The target was a cupredoxin domain-containing protein from Pseudomonadota.

Target sequence: MRRLSIALLFALPFGTATAETVEVRIEKYKFVPEEIKIKAGDTVVWKSYEKRGYHTVWFKERGLPESEPMFPDESWQMKFETQGEHPYVCGPHPEMTGRVIVE

Starting nanobody, numbered sequentially along the chain: ELQLVESGGGLVQAGGSLTVSCAASGRTSDIVYMGWSRQAPGKERELVAGIFWDGYTMYADTVKGRFTISRDNAKNTLYLQMNSLKPEDTAMYYCAAKLRLPSGKIEKYWGQGTQVTVSG

Here is the predicted structure of the unmutated complex.
Amino acid sequence: MRRLSIALLFALPFGTATAETVEVRIEKYKFVPEEIKIKAGDTVVWKSYEKRGYHTVWFKERGLPESEPMFPDESWQMKFETQGEHPYVCGPHPEMTGRVIVE
Amino acid sequence: ELQLVESGGGLVQAGGSLTVSCAASGRTSDIVYMGWSRQAPGKERELVAGIFWDGYTMYADTVKGRFTISRDNAKNTLYLQMNSLKPEDTAMYYCAAKLRLPSGKIEKYWGQGTQVTVSG
Repeated sequence: MRRLSIALLFALPFGTATAETVEVRIEKYKFVPEEIKIKAGDTVVWKSYEKRGYHTVWFKERGLPESEPMFPDESWQMKFETQGEHPYVCGPHPEMTGRVIVE
Repeated sequence: ELQLVESGGGLVQAGGSLTVSCAASGRTSDIVYMGWSRQAPGKERELVAGIFWDGYTMYADTVKGRFTISRDNAKNTLYLQMNSLKPEDTAMYYCAAKLRLPSGKIEKYWGQGTQVTVSG
């Protein structure tokens, strides 16, 4: 048996510093997907696909400042370092909710 | 073709007050947002306050309760009333505006800035 070798290989190199960027779409007064899972060090980009109006991202429960506004085709991004749940809302439209889970 | 001209900056003692203004001229129809940002030496520009044409306002946490943004629609002029000023409020204050073009595209304009210096 052998094998195994597995060779396996360390398919993943040790300690990579590669961070990822993940998009959340804003459309029809919703964050899509509403919940996203990422790793510490990753960046989330919110981009508006609305035809009109504006939106923000506001992590109120974490005491963070409201984002700059996003009109159609505009985006805003944030890097996440702290593990845990980060619920957020759109400031002008508090029924629009989302959550970033940092693992 | 929108011009933004800030005024009202200057030197003020800590604890004092100052109002800065931003006059918009040219293509002022279709403005959907105006705001104030500031940049201190060696720091990134940060949003201070914003006002939307539907009346929603927003403030940086560092200025909440001390600063008030307002707009006079007849004069196309944006104001920032700054009270209880602190040395860390020292910065170049920039006016910004966003316009929605007939195509639906958003254009962003910046003024040249007005210096606010808080001593003491």

All structures and binding outcomes described here were predicted by computation, not measured.

## Round 1: Y56T+M58V

The predicted outcome of Y56T+M58V for engagement of the target was a large loss. In the starting design, which served as the first template, CDR2 residue Y56 lay against target Y54, E66, G91 and P92 and hydrogen-bonded to E66, which binder M58 also touched. The variant could not be placed reliably, perhaps because the shorter side chains no longer reached these loop residues.

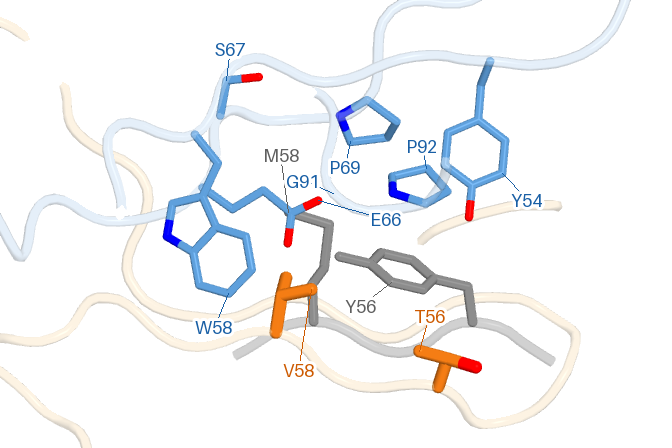
Y56T+M58V near target Y54, E66 and P92, with old side chains in gray, new ones in orange and target residues in blue. These views use one predicted model apiece and draw its polar contacts as dashes; the description keeps to bonds found in a majority of the models.

## Round 2: Y33I+Y56S

Binding was modelled for Y33I+Y56S, and the result fell far below the template. CDR1 residue Y33 had rested on target P69 and F71, so this pair removed aromatic rings from two binder loops at once. No dependable pose emerged, and the loss could not be assigned to either mutation.

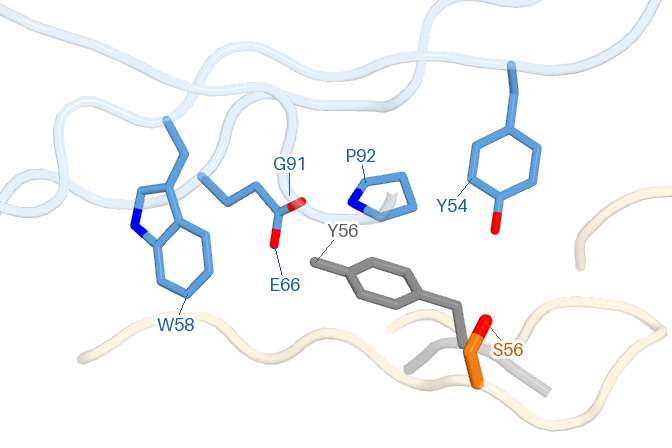
Y56S, overlaid on the template pose, near target Y54, E66 and P92.

## Round 3: Y33P

With Y33P present, the binder's hold was predicted to loosen greatly, and its position became uncertain. Proline probably could not cover target P69 and F71 as tyrosine had, and it may also have distorted the CDR1 backbone.

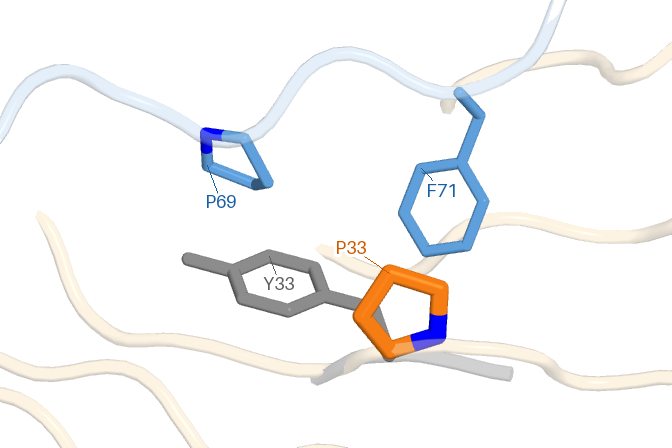
Y33P, overlaid on the template pose, beside target P69 and F71.

## Round 4: D54S+I106W

The computed effect of D54S+I106W on engagement was a severe loss. Binder D54 in CDR2 had touched and hydrogen-bonded to target Y54, while I106 in CDR3 had met target F71. A lost bond or crowding by tryptophan could have been responsible, but there was no reliable structure to distinguish them.

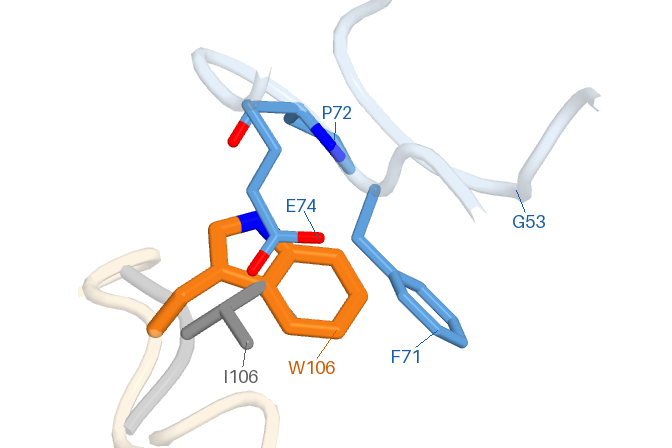
I106W, overlaid on the template pose, near target F71, P72 and E74.

## Round 5: V32I+I106L

For V32I+I106L, predicted binding was on a par with the template, which was retained. Both new side chains met target F71 as their predecessors had, and binder D61 gained a contact with target P65. The F71 ring appeared to tolerate modest changes in the shape of its aliphatic neighbours.

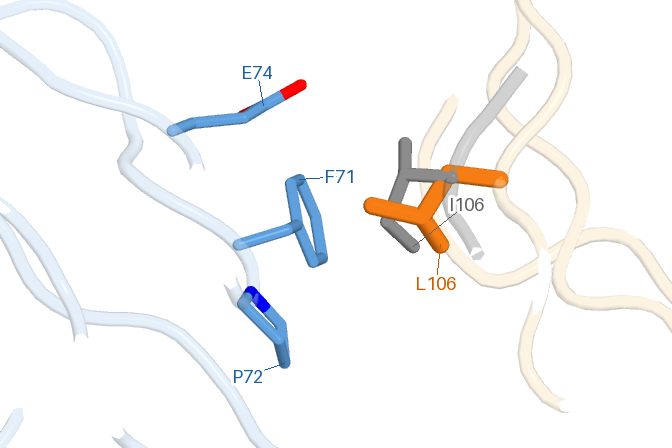
I106L beside target F71, P72 and E74.

## Round 6: Y33W+I106T

With Y33W+I106T in place, the binder's grip was expected to stay about the same. W33 still covered target P69 and F71, and T106 kept the F71 contact while adding a hydrogen bond to target E74. Binder K105 reached target D73, but binder Y56 lost touch with target Y54. These changes may have offset one another, and the pair was not adopted.

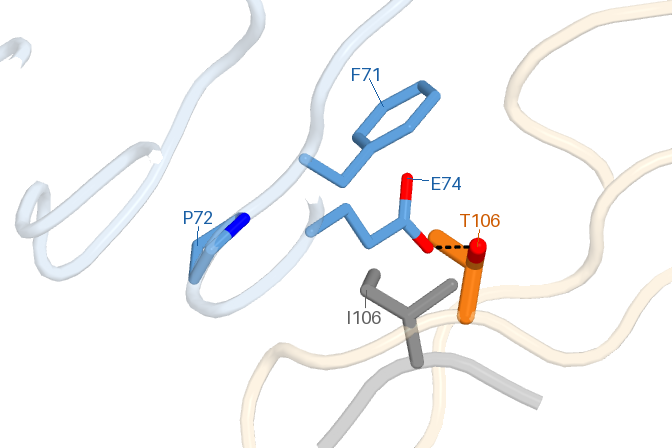
I106T beside target F71, P72 and E74.

## Round 7: Y33F

Y33F made essentially no difference to predicted engagement and was not carried forward. Phenylalanine preserved the packing against target P69 and F71, and binder M58 also came to touch P69. The tyrosine hydroxyl therefore seemed dispensable as long as a ring remained.

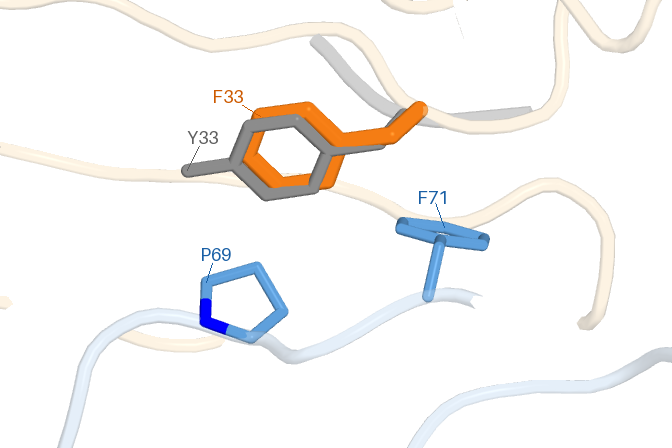
Y33F beside target P69 and F71.

## Round 8: D54G

When binding was computed for D54G, the result was a loss relative to the template. Glycine removed the side chain that had bonded to target Y54, and no trustworthy pose was found. Either the missing contact or added flexibility in CDR2 could have contributed.

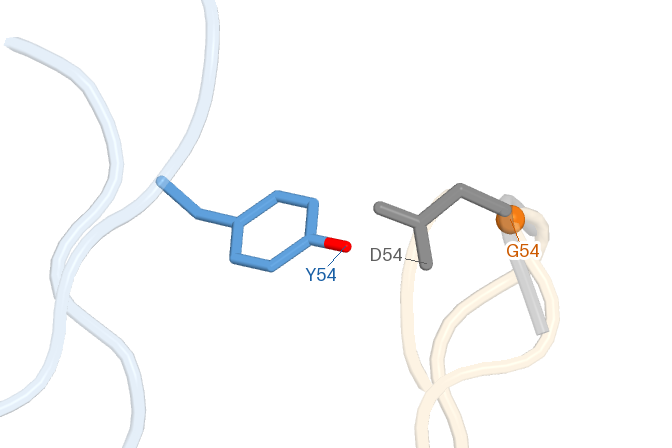
Binder mutation D54G beside target Y54.

## Round 9: V32F+Y33M

Once V32F+Y33M was introduced, the modelled hold weakened sharply. Both original residues had leaned on target F71, with Y33 also covering target P69, whereas the variant had no well-defined placement. Phenylalanine may have been too bulky at binder position 32, or flexible methionine a poor substitute for the ring at 33.

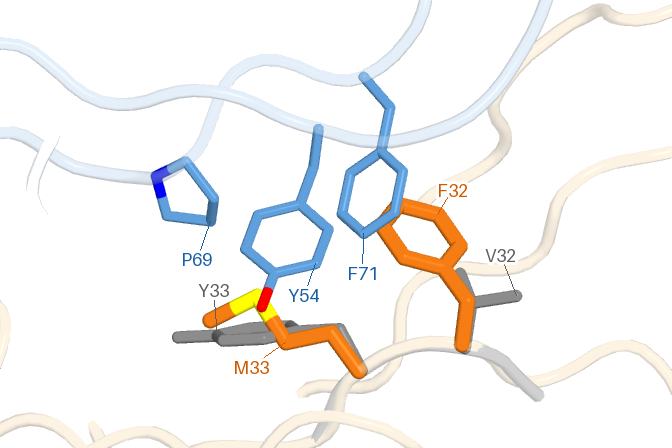
V32F+Y33M, overlaid on the template pose, near target Y54, P69 and F71.

## Round 10: D54S+Y56F

The predicted outcome of D54S+Y56F was no appreciable change in engagement, and the template stood. S54 made no consistent contact, and F56 only grazed target Y54, giving up the tyrosine's other partners. Meanwhile, binder framework residues E46 and D61 met target P65 and W58, respectively. The binder seemed to have shifted, with framework contacts perhaps compensating for those lost from CDR2.

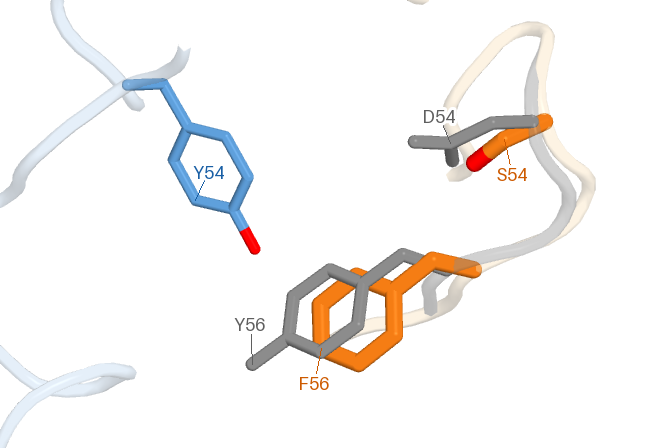
D54S+Y56F near target Y54, with the template overlaid on the variant's pose.

## Round 11: K98V

Modelling of K98V gave far weaker binding than the template. This CDR3 lysine had hydrogen-bonded to the backbone of target P69, lain along F71 and formed a salt bridge with E74. Valine has neither the reach nor the charged amine for those polar interactions, which plausibly explained why the variant found no settled pose.

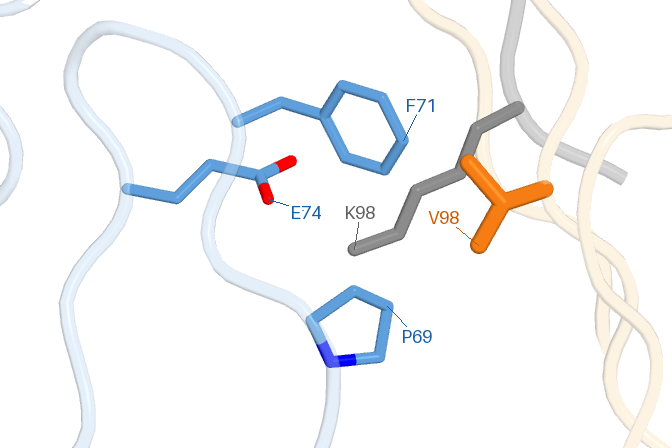
K98V beside target P69, F71 and E74.

## Round 12: D54R

With D54R present, the hold on the target was predicted to loosen. A long, positive side chain replaced the short, acidic partner of target Y54, and the complex could not be modelled with confidence. Together with D54G, this suggested that aspartate was useful in the original pose, although round 10 had managed without it.

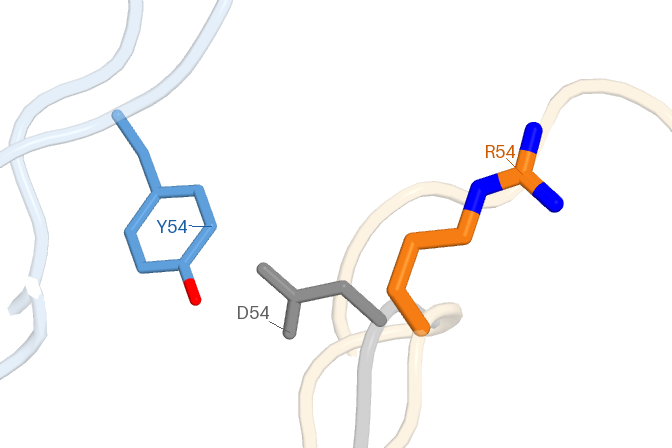
Binder mutation D54R, overlaid on the template pose, beside target Y54.

## Round 13: D54K+M58Y

The consequence of D54K+M58Y for computed engagement was a large loss, with no reliable pose. Lysine reversed the charge facing target Y54, as arginine had, while tyrosine put a rigid ring where methionine had touched target E66. The ring may have added to the damage, but neither mutation was tested alone.

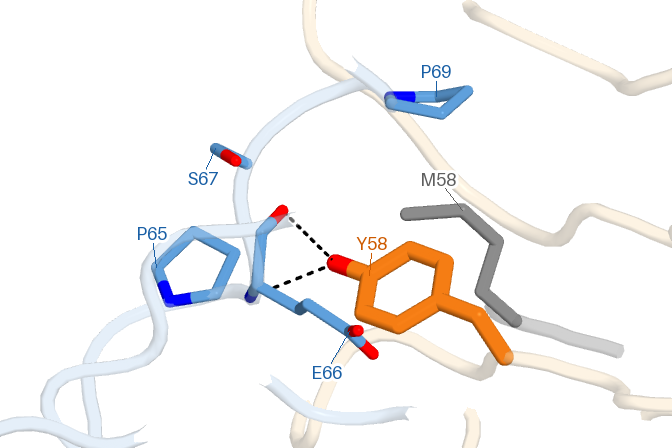
M58Y near target P65, E66, S67 and P69.

## Round 14: Y33V

For Y33V, predicted binding came out far below the template, and the binder's placement was unresolved. Valine is hydrophobic but probably too small to span target P69 and F71. Only variants with phenylalanine or tryptophan at binder position 33 had matched tyrosine, pointing to a need for a flat aromatic face.

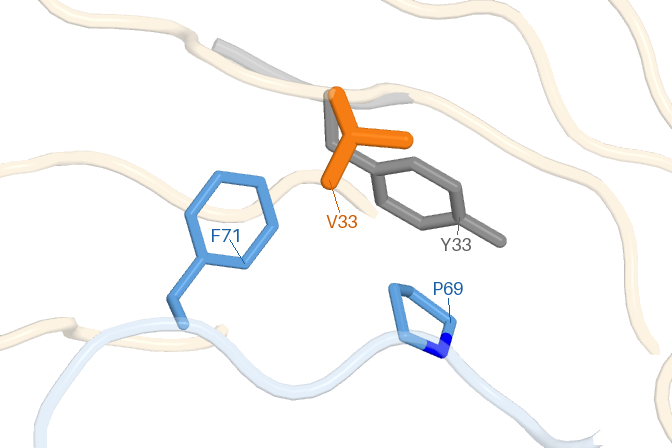
Y33V, overlaid on the template pose, beside target P69 and F71.

## Round 15: F52V+Y56L

With F52V+Y56L present, the binder's hold was predicted to tighten, and this variant became the template. In CDR2, V52 kept the contacts with target Y54 and P69 but gave up F71. L56 stayed against target Y54 and P92 while losing G91 and E66, including the hydrogen bond.

Elsewhere, binder M58 moved from target E66 to P69, and binder K98 gained a salt bridge with target E68. Smaller side chains may have let the binder settle more favourably, although this round could not separate the two mutations.

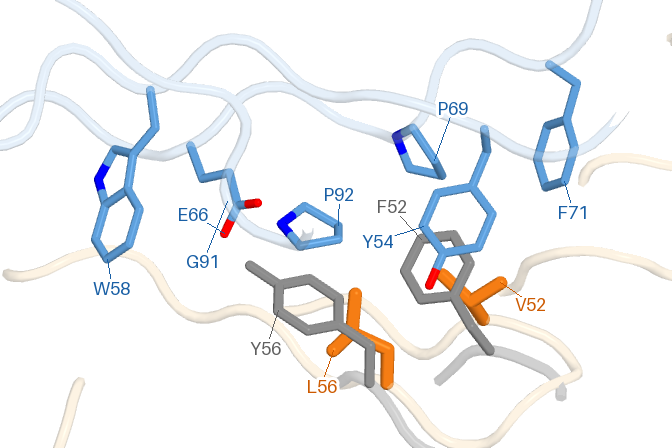
F52V+Y56L near target Y54, E66, P69, F71 and P92.

## Round 16: W53V+K108S

The modelled outcome of W53V+K108S for engagement was a loss against the new template. W53 had only brushed target F71, and valine made no lasting contact. K108 had formed a salt bridge with target E68, whereas serine merely skimmed target E74.

Binder K98 also lost its bonds to target E68 and the P69 backbone, while binder L47 and M58 picked up contacts with target E66. The loss of polar anchoring was a plausible cause, though a role for W53 could not be excluded.

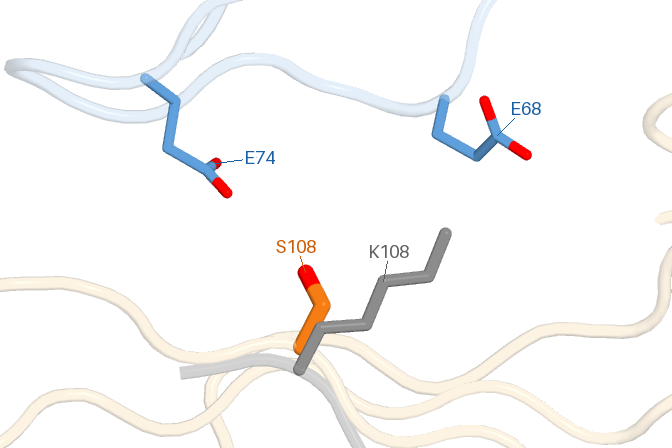
K108S near target E68 and E74.

## Round 17: I106N+E107K

Binding was computed for I106N+E107K, and the result was a gain over the template, so both mutations were carried forward. I106 had touched target F71 and E74, whereas asparagine left F71 and hydrogen-bonded to E74, its amide suiting that carboxylate. Binder position 107 had no stable contact before or after. Its charge reversal may have favoured this acidic surface from a distance, but neither mutation could be credited separately.

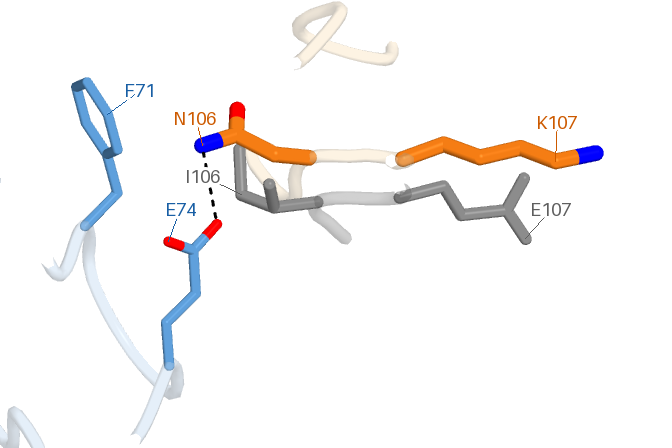
I106N+E107K near target F71 and E74.

## Round 18: L56Y

With L56Y in place, the hold on the target was expected to tighten, and the mutation was kept. Leucine had reached only target Y54 and P92. The restored tyrosine also recovered G91 and E66, along with the hydrogen bond to E66. Because this single change favoured tyrosine, the gain in round 15 probably came from F52V, although that mutation was never tested alone.

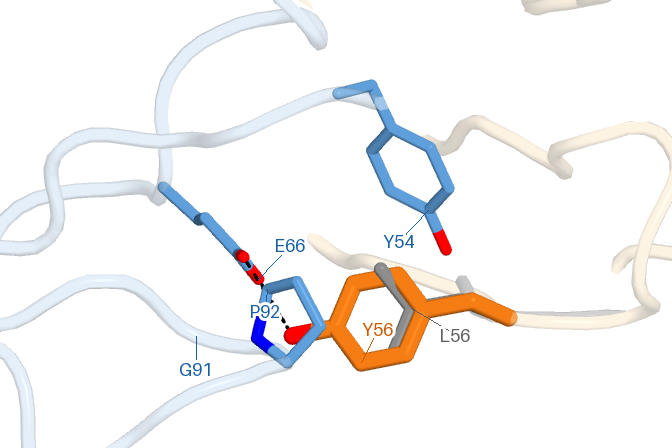
L56Y beside target Y54, E66, G91 and P92.

## The final design and the target's preferences

The best design was that of round 18, which differed from the start by F52V+I106N+E107K and was predicted to bind far better.

Final sequence: ELQLVESGGGLVQAGGSLTVSCAASGRTSDIVYMGWSRQAPGKERELVAGIVWDGYTMYADTVKGRFTISRDNAKNTLYLQMNSLKPEDTAMYYCAAKLRLPSGKNKKYWGQGTQVTVSG

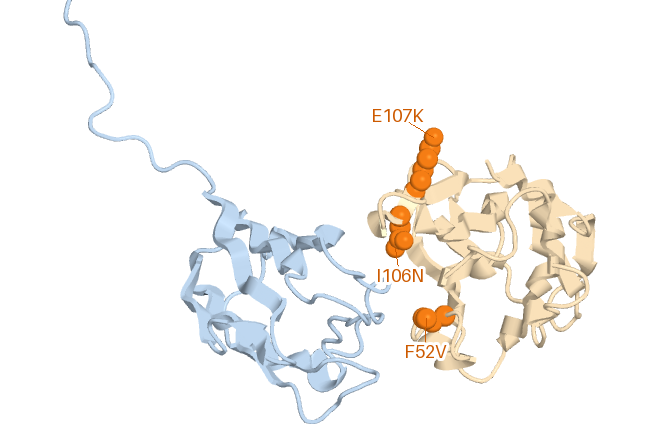
The final complex, with the target in pale blue, the binder in pale orange and side chains that differ from the start as orange spheres.

The predictions favoured a binder that covered the target's aromatic and proline loop residues while pairing with the surrounding acids. Binder position 33 called for an aromatic ring over target P69 and F71, supported by an aliphatic residue at 32. In CDR2, the preferred combination was a compact valine at 52, aspartate at 54 to bond with target Y54, and tyrosine at 56 to span target Y54, E66, G91 and P92. Binder M58 lay alongside, against target E66 and P69.

In CDR3, the models favoured positive charges and hydrogen-bond donors. K98 had the clearest support, linking the target's P69 backbone, F71 and E74. In the final complex, binder N106 also bonded to target E74, while binder K105 and K108 paired with target D73 and E68, respectively.

The predictions argued against a non-aromatic residue at binder position 33, glycine or a positive charge at 54, and valine in place of K98. Small polar residues at 56 and the removal of K108 also looked unfavourable, though both were seen only alongside other mutations.